User: I have a nanobody and its target, the transcriptional regulator FixK from Bacillota, possibly just one domain of it.

Target: MMSILAQKSLLLSSKIRHISKRTTREKLLSYLYEQASASQSTQFIIPFNRQELADYLCVDRSAMSNELSKLQQEGILSFHKSAFKLIEYKQHKN

Starting nanobody: QVQLVESGGGLVQVGGSLRLSCVVSGSVDDRYFIGWYRQAPGKRREMVADIDFRLTTSYAGSVKGRFTISRDNAKKTSYLQMNNVKPEDTGVYYCRLLNDGEYWGQGTQVTVSS

Computed backbone of the complex, before any changes:
Amino acid sequence: MMSILAQKSLLLSSKIRHISKRTTREKLLSYLYEQASASQSTQFIIPFNRQELADYLCVDRSAMSNELSKLQQEGILSFHKSAFKLIEYKQHKN
Amino acid sequence: QVQLVESGGGLVQVGGSLRLSCVVSGSVDDRYFIGWYRQAPGKRREMVADIDFRLTTSYAGSVKGRFTISRDNAKKTSYLQMNNVKPEDTGVYYCRLLNDGEYWGQGTQVTVSS
Repeated sequence: MMSILAQKSLLLSSKIRHISKRTTREKLLSYLYEQASASQSTQFIIPFNRQELADYLCVDRSAMSNELSKLQQEGILSFHKSAFKLIEYKQHKN
Repeated sequence: QVQLVESGGGLVQVGGSLRLSCVVSGSVDDRYFIGWYRQAPGKRREMVADIDFRLTTSYAGSVKGRFTISRDNAKKTSYLQMNNVKPEDTGVYYCRLLNDGEYWGQGTQVTVSS
């Protein structure tokens, strides 16, 4: 009985790790690239505030906000409120 | 509540220069995104150039090296300097501002004649 429950717990833990292979950063960039493509523009507005976006992407709000700040510091994007500019997105279209 | 007014459009000869202005009025902080877009008859509106509040710029490939976008936050004005213009630059030029909303000007016509 105890052995069976321990095995199921290990199996679920393995599945959880496998399913969540995309990092907060990867989920965020995937969403923003999709928005840029849909708007046909390097600058666009999204229909979410920070909490709504975090909920939509199924990520922690604080972790997401930190990643946005890191991405801006790295020169990959800039943002203010719900408006974004993807600085490196232009490589694909130019 | 935010209004954009473009000016400076008109007729220009091929190879010539023209400077467009976009004046931002209303209640807006300086951390907004500004872009210039154009639409030729029968074509989709396309991005020409944009600039963010950190002064990072982007250009469409067709205008790179010929057009320069800039902004003067003290005057709440964005400029598009168009040099060495070509017939394909003909169209209505629109200014667009993004912050917590999206705002467009009414556009200014640029016509490149030979």

How does the starting design sit?

Expert: Every structure and effect here is predicted, and none comes from measurement. Numbering runs sequentially along each chain, with no antibody scheme.

The nanobody lies against the target's strands and neighbouring loops. From CDR1, Phe33 rests on the target's Gln43, Ser78, Phe79, Ala83, Phe84 and Lys85, while Asp29 and Arg31 meet its His80. CDR2 runs from the target's Thr42 and Lys85 to its helical Gln72. CDR3 reaches the target's Gln43, Phe44 and Lys81, and framework Tyr37 hydrogen-bonds to its Ser41.

User: For predicted binding, is Phe33His an improvement or a regression over the starting design?

Expert: A large regression. Phenylalanine lies across the target's strands, and with histidine the nanobody has no reliable pose. The smaller, more polar ring probably covers that surface poorly.

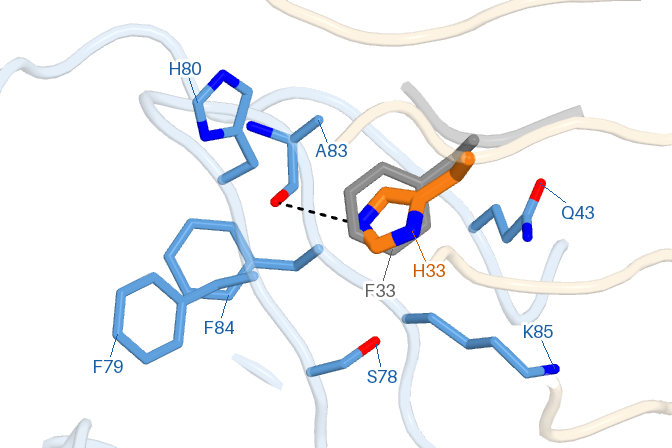
Phe33His near the target's Gln43, Phe79 and Phe84, with the old side chain gray, the new one orange and target residues blue. Dashes in these pictures mark polar contacts in a single prediction; the text goes by what most predictions agree on, which may be fewer bonds.

User: Is Arg54Thr expected to let the binder engage the target more strongly?

Expert: No, about as strongly. This CDR2 arginine leans on the target's Gln72, whereas the shorter threonine makes no lasting contact. That touch seems to contribute little, and the starting design stays.

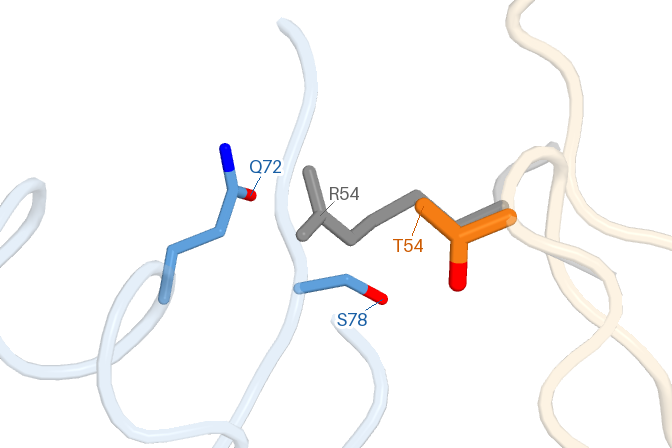
Arg54Thr with the target's Gln72 and Ser78.

User: Pick the word for Ser58His's predicted binding: stronger or weaker?

Expert: Weaker. In CDR2, histidine keeps serine's hydrogen bond to the target's Lys85 and adds contact with its Ile87. The contacts don't explain the decline, though the ring may be awkward to accommodate. Serine stays.

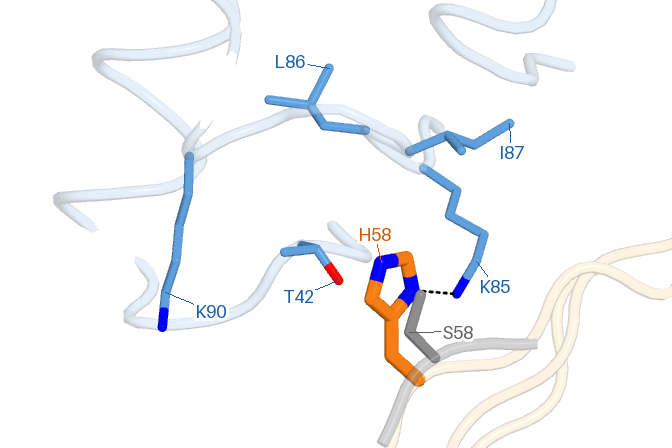
Ser58His with the target's Thr42, Lys85 and Ile87.

User: How does Phe33Ser stack up against the starting design on modelled binding?

Expert: Far behind it. No dependable pose emerges. A small hydroxyl side chain presumably leaves bare the strand surface that phenylalanine covers.

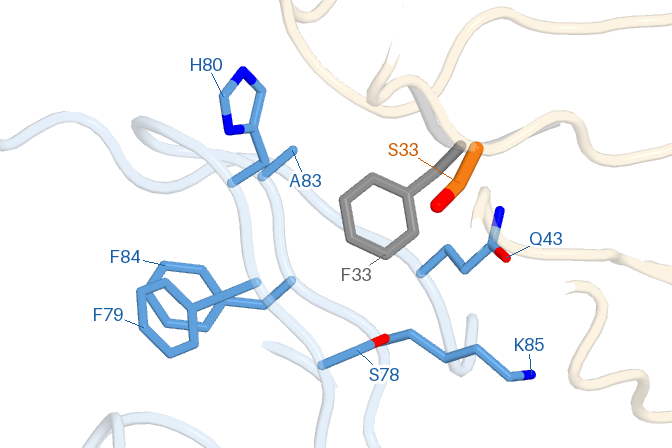
Phe33Ser laid onto the earlier pose, with the target's Gln43, Phe79 and Phe84.

User: Is Thr56Ile a predicted improvement or a regression?

Expert: An improvement, and it becomes the best design so far. Both residues sit against the target's Lys85 and Ile87, but the larger isoleucine may fit better along those carbon-rich side chains. Nearby in CDR2, Asp52 now nestles against the target's Ser78 and Arg54 hydrogen-bonds to it, which may also help.

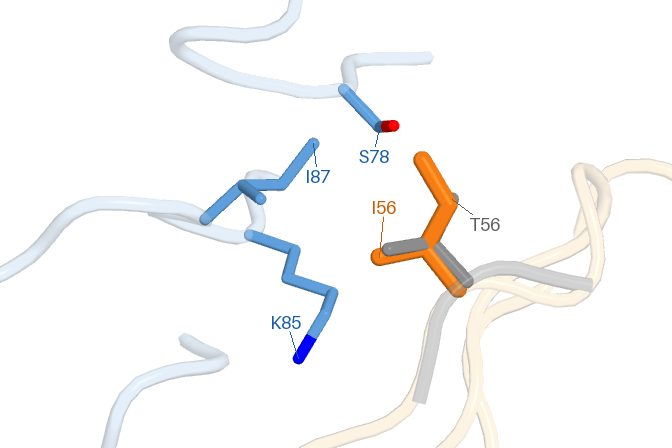
Thr56Ile with the target's Ser78, Lys85 and Ile87.

User: Would Phe33Asp with Asp50Leu make the modelled binder engage more strongly?

Expert: No, far less strongly, and no pose can be trusted. A charge replaces the ring on the target's strands. In CDR2, leucine cannot reproduce Asp50's hydrogen bond to the target's Thr42 or salt bridge with its Lys85. Either change could be responsible, and neither is kept.

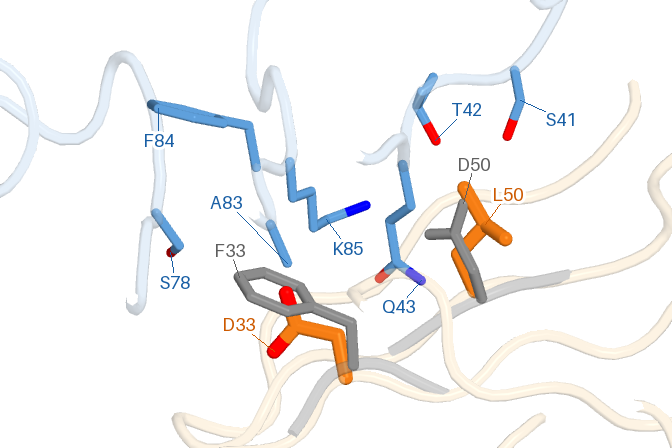
Phe33Asp and Asp50Leu laid onto the earlier pose, with the target's Thr42, Gln43, Phe84 and Lys85.

User: Stronger or weaker predicted binding for Phe33Ile?

Expert: Much weaker. Isoleucine still touches the target's Gln43, Ala83, Phe84 and Lys85, but misses Ser78 and Phe79. Hydrogen bonds from the binder's Ile34, Tyr37 and Asp50 to the target's Gln43, Ser41 and Thr42, respectively, also disappear. Hydrophobicity alone appears insufficient, so the broad, flat ring probably matters.

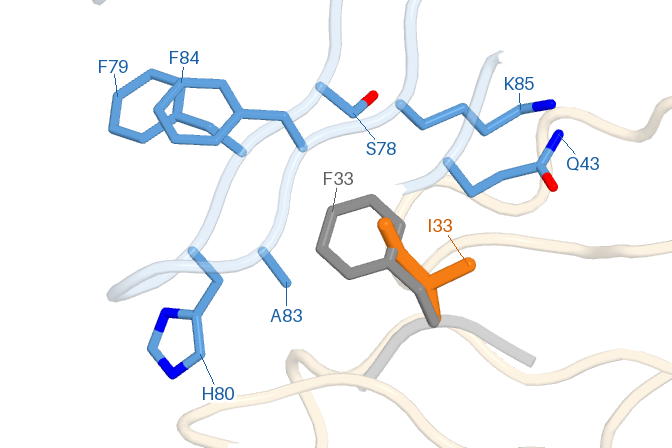
Phe33Ile with the target's Gln43, Ser78, Phe79 and Phe84.

User: Where does Arg31Lys stand against the best design so far on computed binding?

Expert: Roughly level. Both long, positive side chains rest against the target's His80, so arginine's particular tip seems unnecessary. The change is not adopted here.

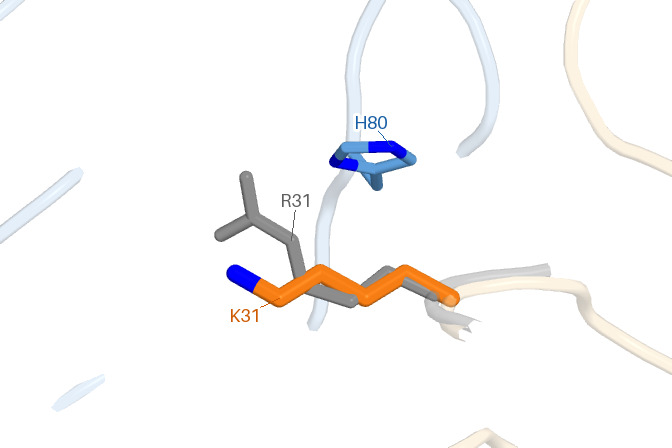
Arg31Lys with the target's His80.

User: Does the prediction make Asp52Asn an improvement or a regression?

Expert: A regression. Asparagine stays against the target's Lys85 but loses aspartate's hydrogen bond and packing with Ser78. The binder's Arg54 also loses its bonds to the target's Ser78 and Gln72 backbone. The two residues are similar in size, so aspartate's charge or its ability to accept hydrogen bonds may organize this part of CDR2. It stays.

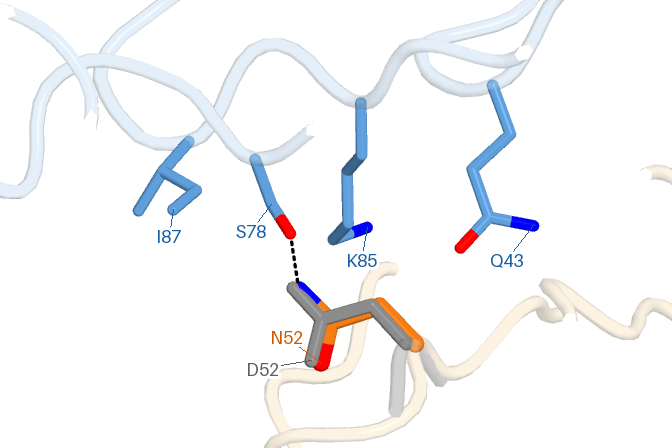
Asp52Asn with the target's Ser78 and Lys85.

User: Is Asp29Glu predicted to strengthen engagement?

Expert: No, it stays about the same. In the best design so far, Asp29 hydrogen-bonds to the target's His80 and forms a salt bridge with its Lys81. Glutamate does both and also presses against His80. The extra length brings no evident benefit, so aspartate remains.

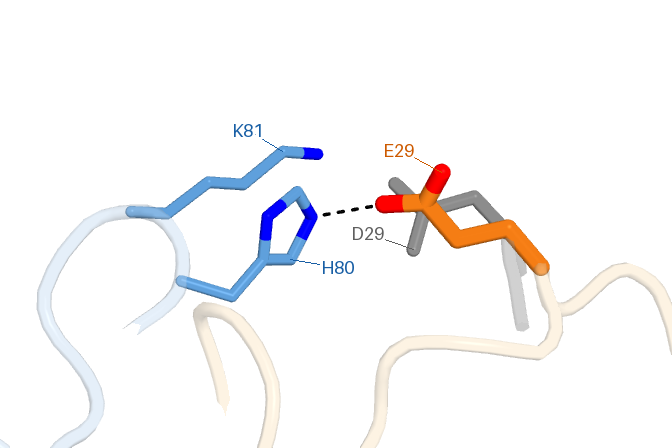
Asp29Glu with the target's His80 and Lys81.

User: Which word fits Thr57Gln's expected binding, stronger or weaker?

Expert: Neither; about equal. Both residues only graze the target's Lys85, which suggests this CDR2 position has little say in the interface. Threonine is retained.

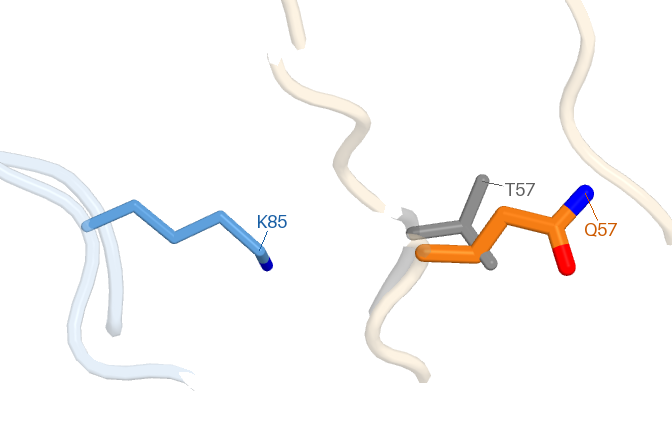
Thr57Gln with the target's Lys85.

User: How does Asp29Gln compare with the best design so far on predicted binding?

Expert: Roughly level. Neutral glutamine holds neither the hydrogen bond to the target's His80 nor the salt bridge with its Lys81. Those links appear dispensable, perhaps because water competes for them. The best design so far is unchanged.

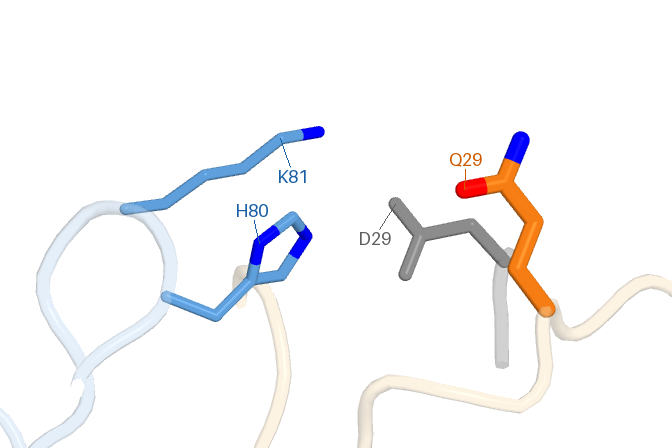
Asp29Gln with the target's His80 and Lys81.

User: Is Asp50Leu with Asp100Glu a computed improvement or a regression?

Expert: A large regression, with no settled pose. Asp50 ordinarily links the target's Thr42, Gln43 and Lys85, while Asp100 in CDR3 pairs with its Lys81. Leucine removes a charge and glutamate preserves one, making position 50 the likelier cause, but neither change is tested alone. Both are dropped.

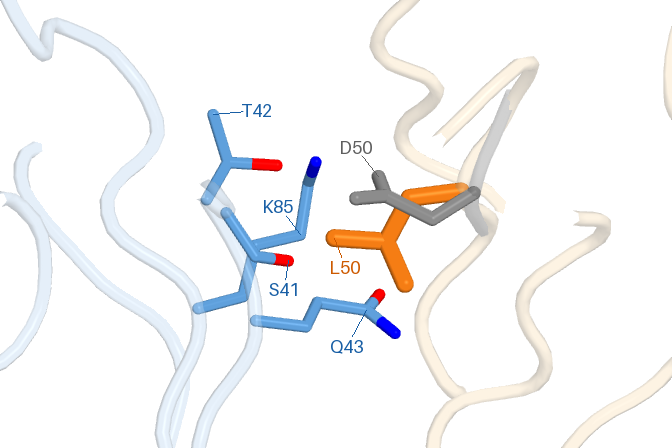
Asp50Leu laid onto the earlier pose, with the target's Thr42, Gln43 and Lys85.

User: Will Arg96Gly let the binder engage more strongly in the prediction?

Expert: No, about as strongly. Glycine gives up this CDR3 arginine's hydrogen bond to the target's Gln43 backbone. Also gone are the binder's Ile34 and Tyr37 bonds to the target's Gln43 and Ser41, and Asp100's salt bridge with its Lys81. The contacts don't explain why so much loss is tolerated. Arginine stays.

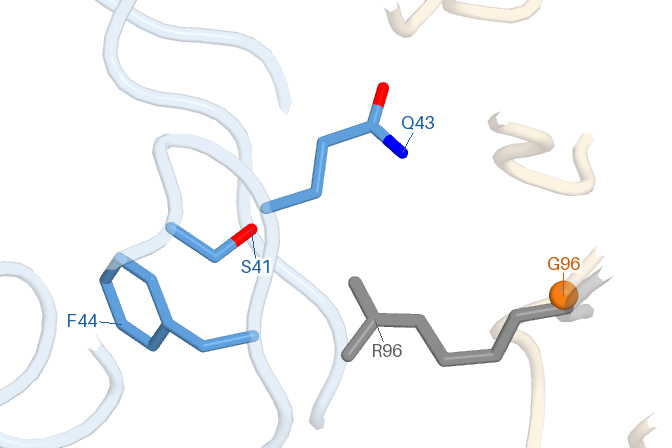
Arg96Gly with the target's Ser41, Gln43 and Phe44.

User: Is modelled binding stronger or weaker with Arg31Lys and Phe53Tyr together?

Expert: Stronger, and both join Thr56Ile in the best design so far. Lys31 touches the target's His80 as arginine does. In CDR2, Phe53 lies against the target's Phe79 and His80, whereas tyrosine hydrogen-bonds to its Gln72 and the Phe79 backbone. Since Arg31Lys alone is level, the gain probably comes from tyrosine's hydroxyl finding polar partners.

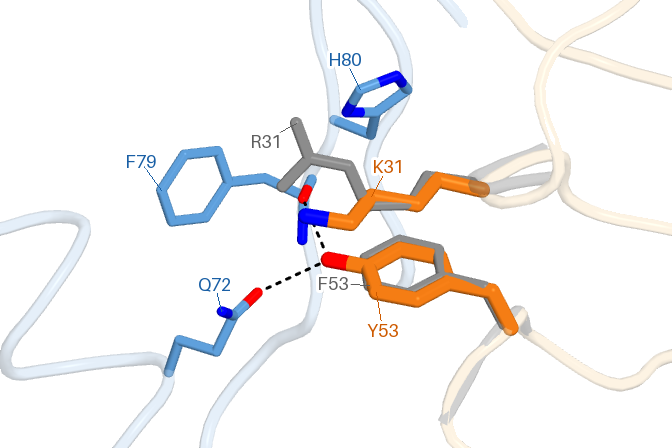
Phe53Tyr and Arg31Lys with the target's Gln72, Phe79 and His80.

User: How does Ile34Thr stack up against that design on expected binding?

Expert: Ahead of it, so it is carried forward too. This CDR1 position makes a backbone hydrogen bond to the target's Gln43 with either residue, and the binder's Asp100 actually loses its packing against the target's Lys81. The contacts don't account for the gain; a subtle effect on the loop's shape is possible.

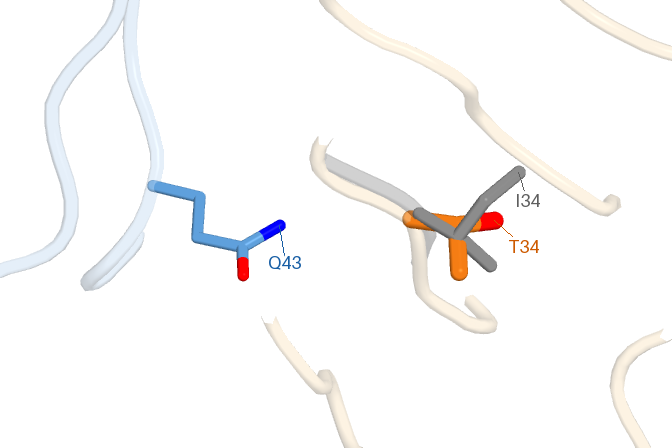
Ile34Thr with the target's Gln43.

User: Is Arg96Lys with Leu98Arg a predicted improvement or a regression?

Expert: A large regression, so neither is kept. Lys96 lacks arginine's bond to the target's Gln43 backbone. Leu98 rests on the target's Gln43, Phe44 and Ile45, and its replacement loses Phe44. The binder's Asp29 also loses its salt bridge with the target's Lys81. Given that glycine is tolerated at 96 in an earlier design, a charge on this hydrophobic patch is the likelier problem, though Leu98Arg is not isolated.

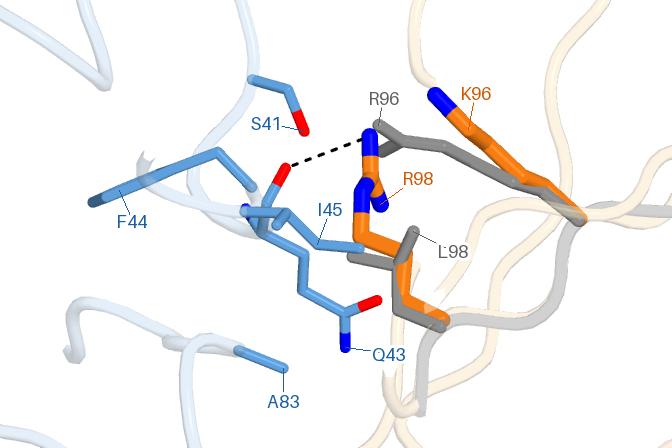
Leu98Arg and Arg96Lys with the target's Gln43, Phe44 and Ile45.

User: Should we expect Ile56Gln to make the binder engage more strongly?

Expert: No, about as strongly. Glutamine keeps contact with the target's Ile87 but not its Lys85. Since a polar residue matches isoleucine, the earlier gain over threonine may reflect size more than hydrophobicity. Isoleucine stays.

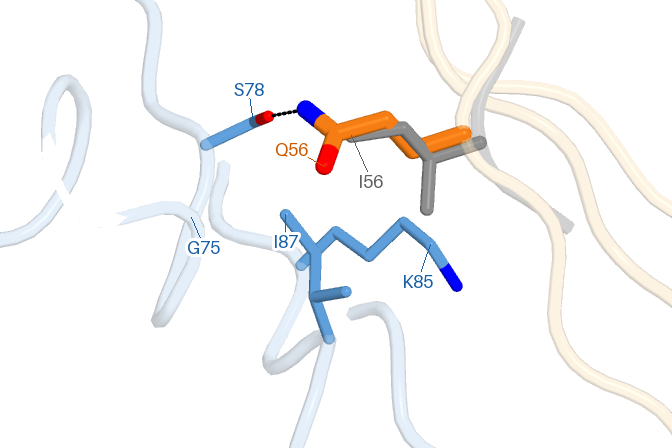
Ile56Gln with the target's Lys85 and Ile87.

User: Pick the word for Asp50Trp's computed binding: stronger or weaker?

Expert: Much weaker, without a credible pose. Tryptophan cannot form aspartate's salt bridge with the target's Lys85, and probably crowds its Thr42 and Gln43. Together with the leucine-containing designs, this suggests that the site needs a compact, acidic residue. Aspartate stays.

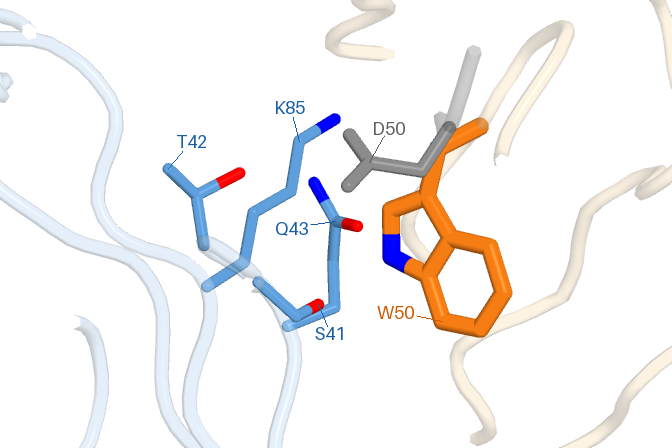
Asp50Trp laid onto the earlier pose, with the target's Thr42, Gln43 and Lys85.

User: Which design is best overall?

Expert: The one carrying Arg31Lys, Ile34Thr, Phe53Tyr and Thr56Ile. It is predicted to bind far better than the start, although confidence in its interface is only moderate.

Final nanobody: QVQLVESGGGLVQVGGSLRLSCVVSGSVDDKYFTGWYRQAPGKRREMVADIDYRLITSYAGSVKGRFTISRDNAKKTSYLQMNNVKPEDTGVYYCRLLNDGEYWGQGTQVTVSS

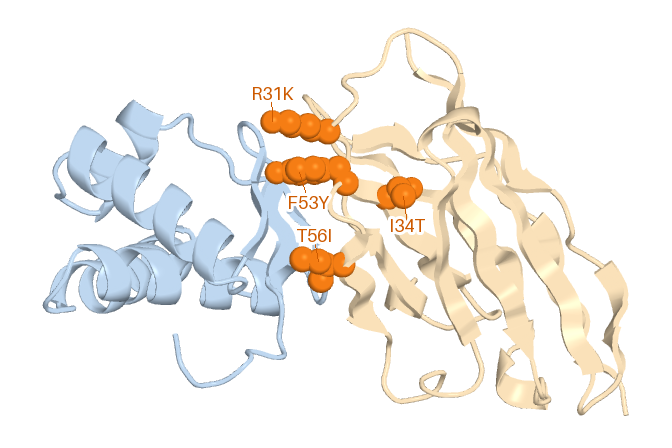
The whole final complex, with the target pale blue, the binder pale orange and side chains that differ from the start as orange spheres.

User: What does this target want from a binder?

Expert: The predictions favor phenylalanine at binder position 33, spread across the target's strands, and aspartate at 50, beside the target's Thr42 and Lys85. Around that core they prefer Asp52 facing the target's Ser78, and a small serine at 58 bonded to its Lys85. Leucine at 98, against the target's Phe44 and Ile45, also looks worth keeping, on less direct evidence.

The predicted gains come with tyrosine at 53, offering a hydroxyl to the target's Gln72 and Phe79 backbone, a side chain larger than threonine at 56, against its Ile87, and threonine at 34, for unclear reasons. Binder positions 29, 31, 54, 57 and 96 tolerate the single changes tried, even where hydrogen bonds or salt bridges vanish.

The predictions argue against smaller or more polar residues at 33, hydrophobic replacements at 50, asparagine at 52, histidine at 58 and, more tentatively, a positive charge at 98.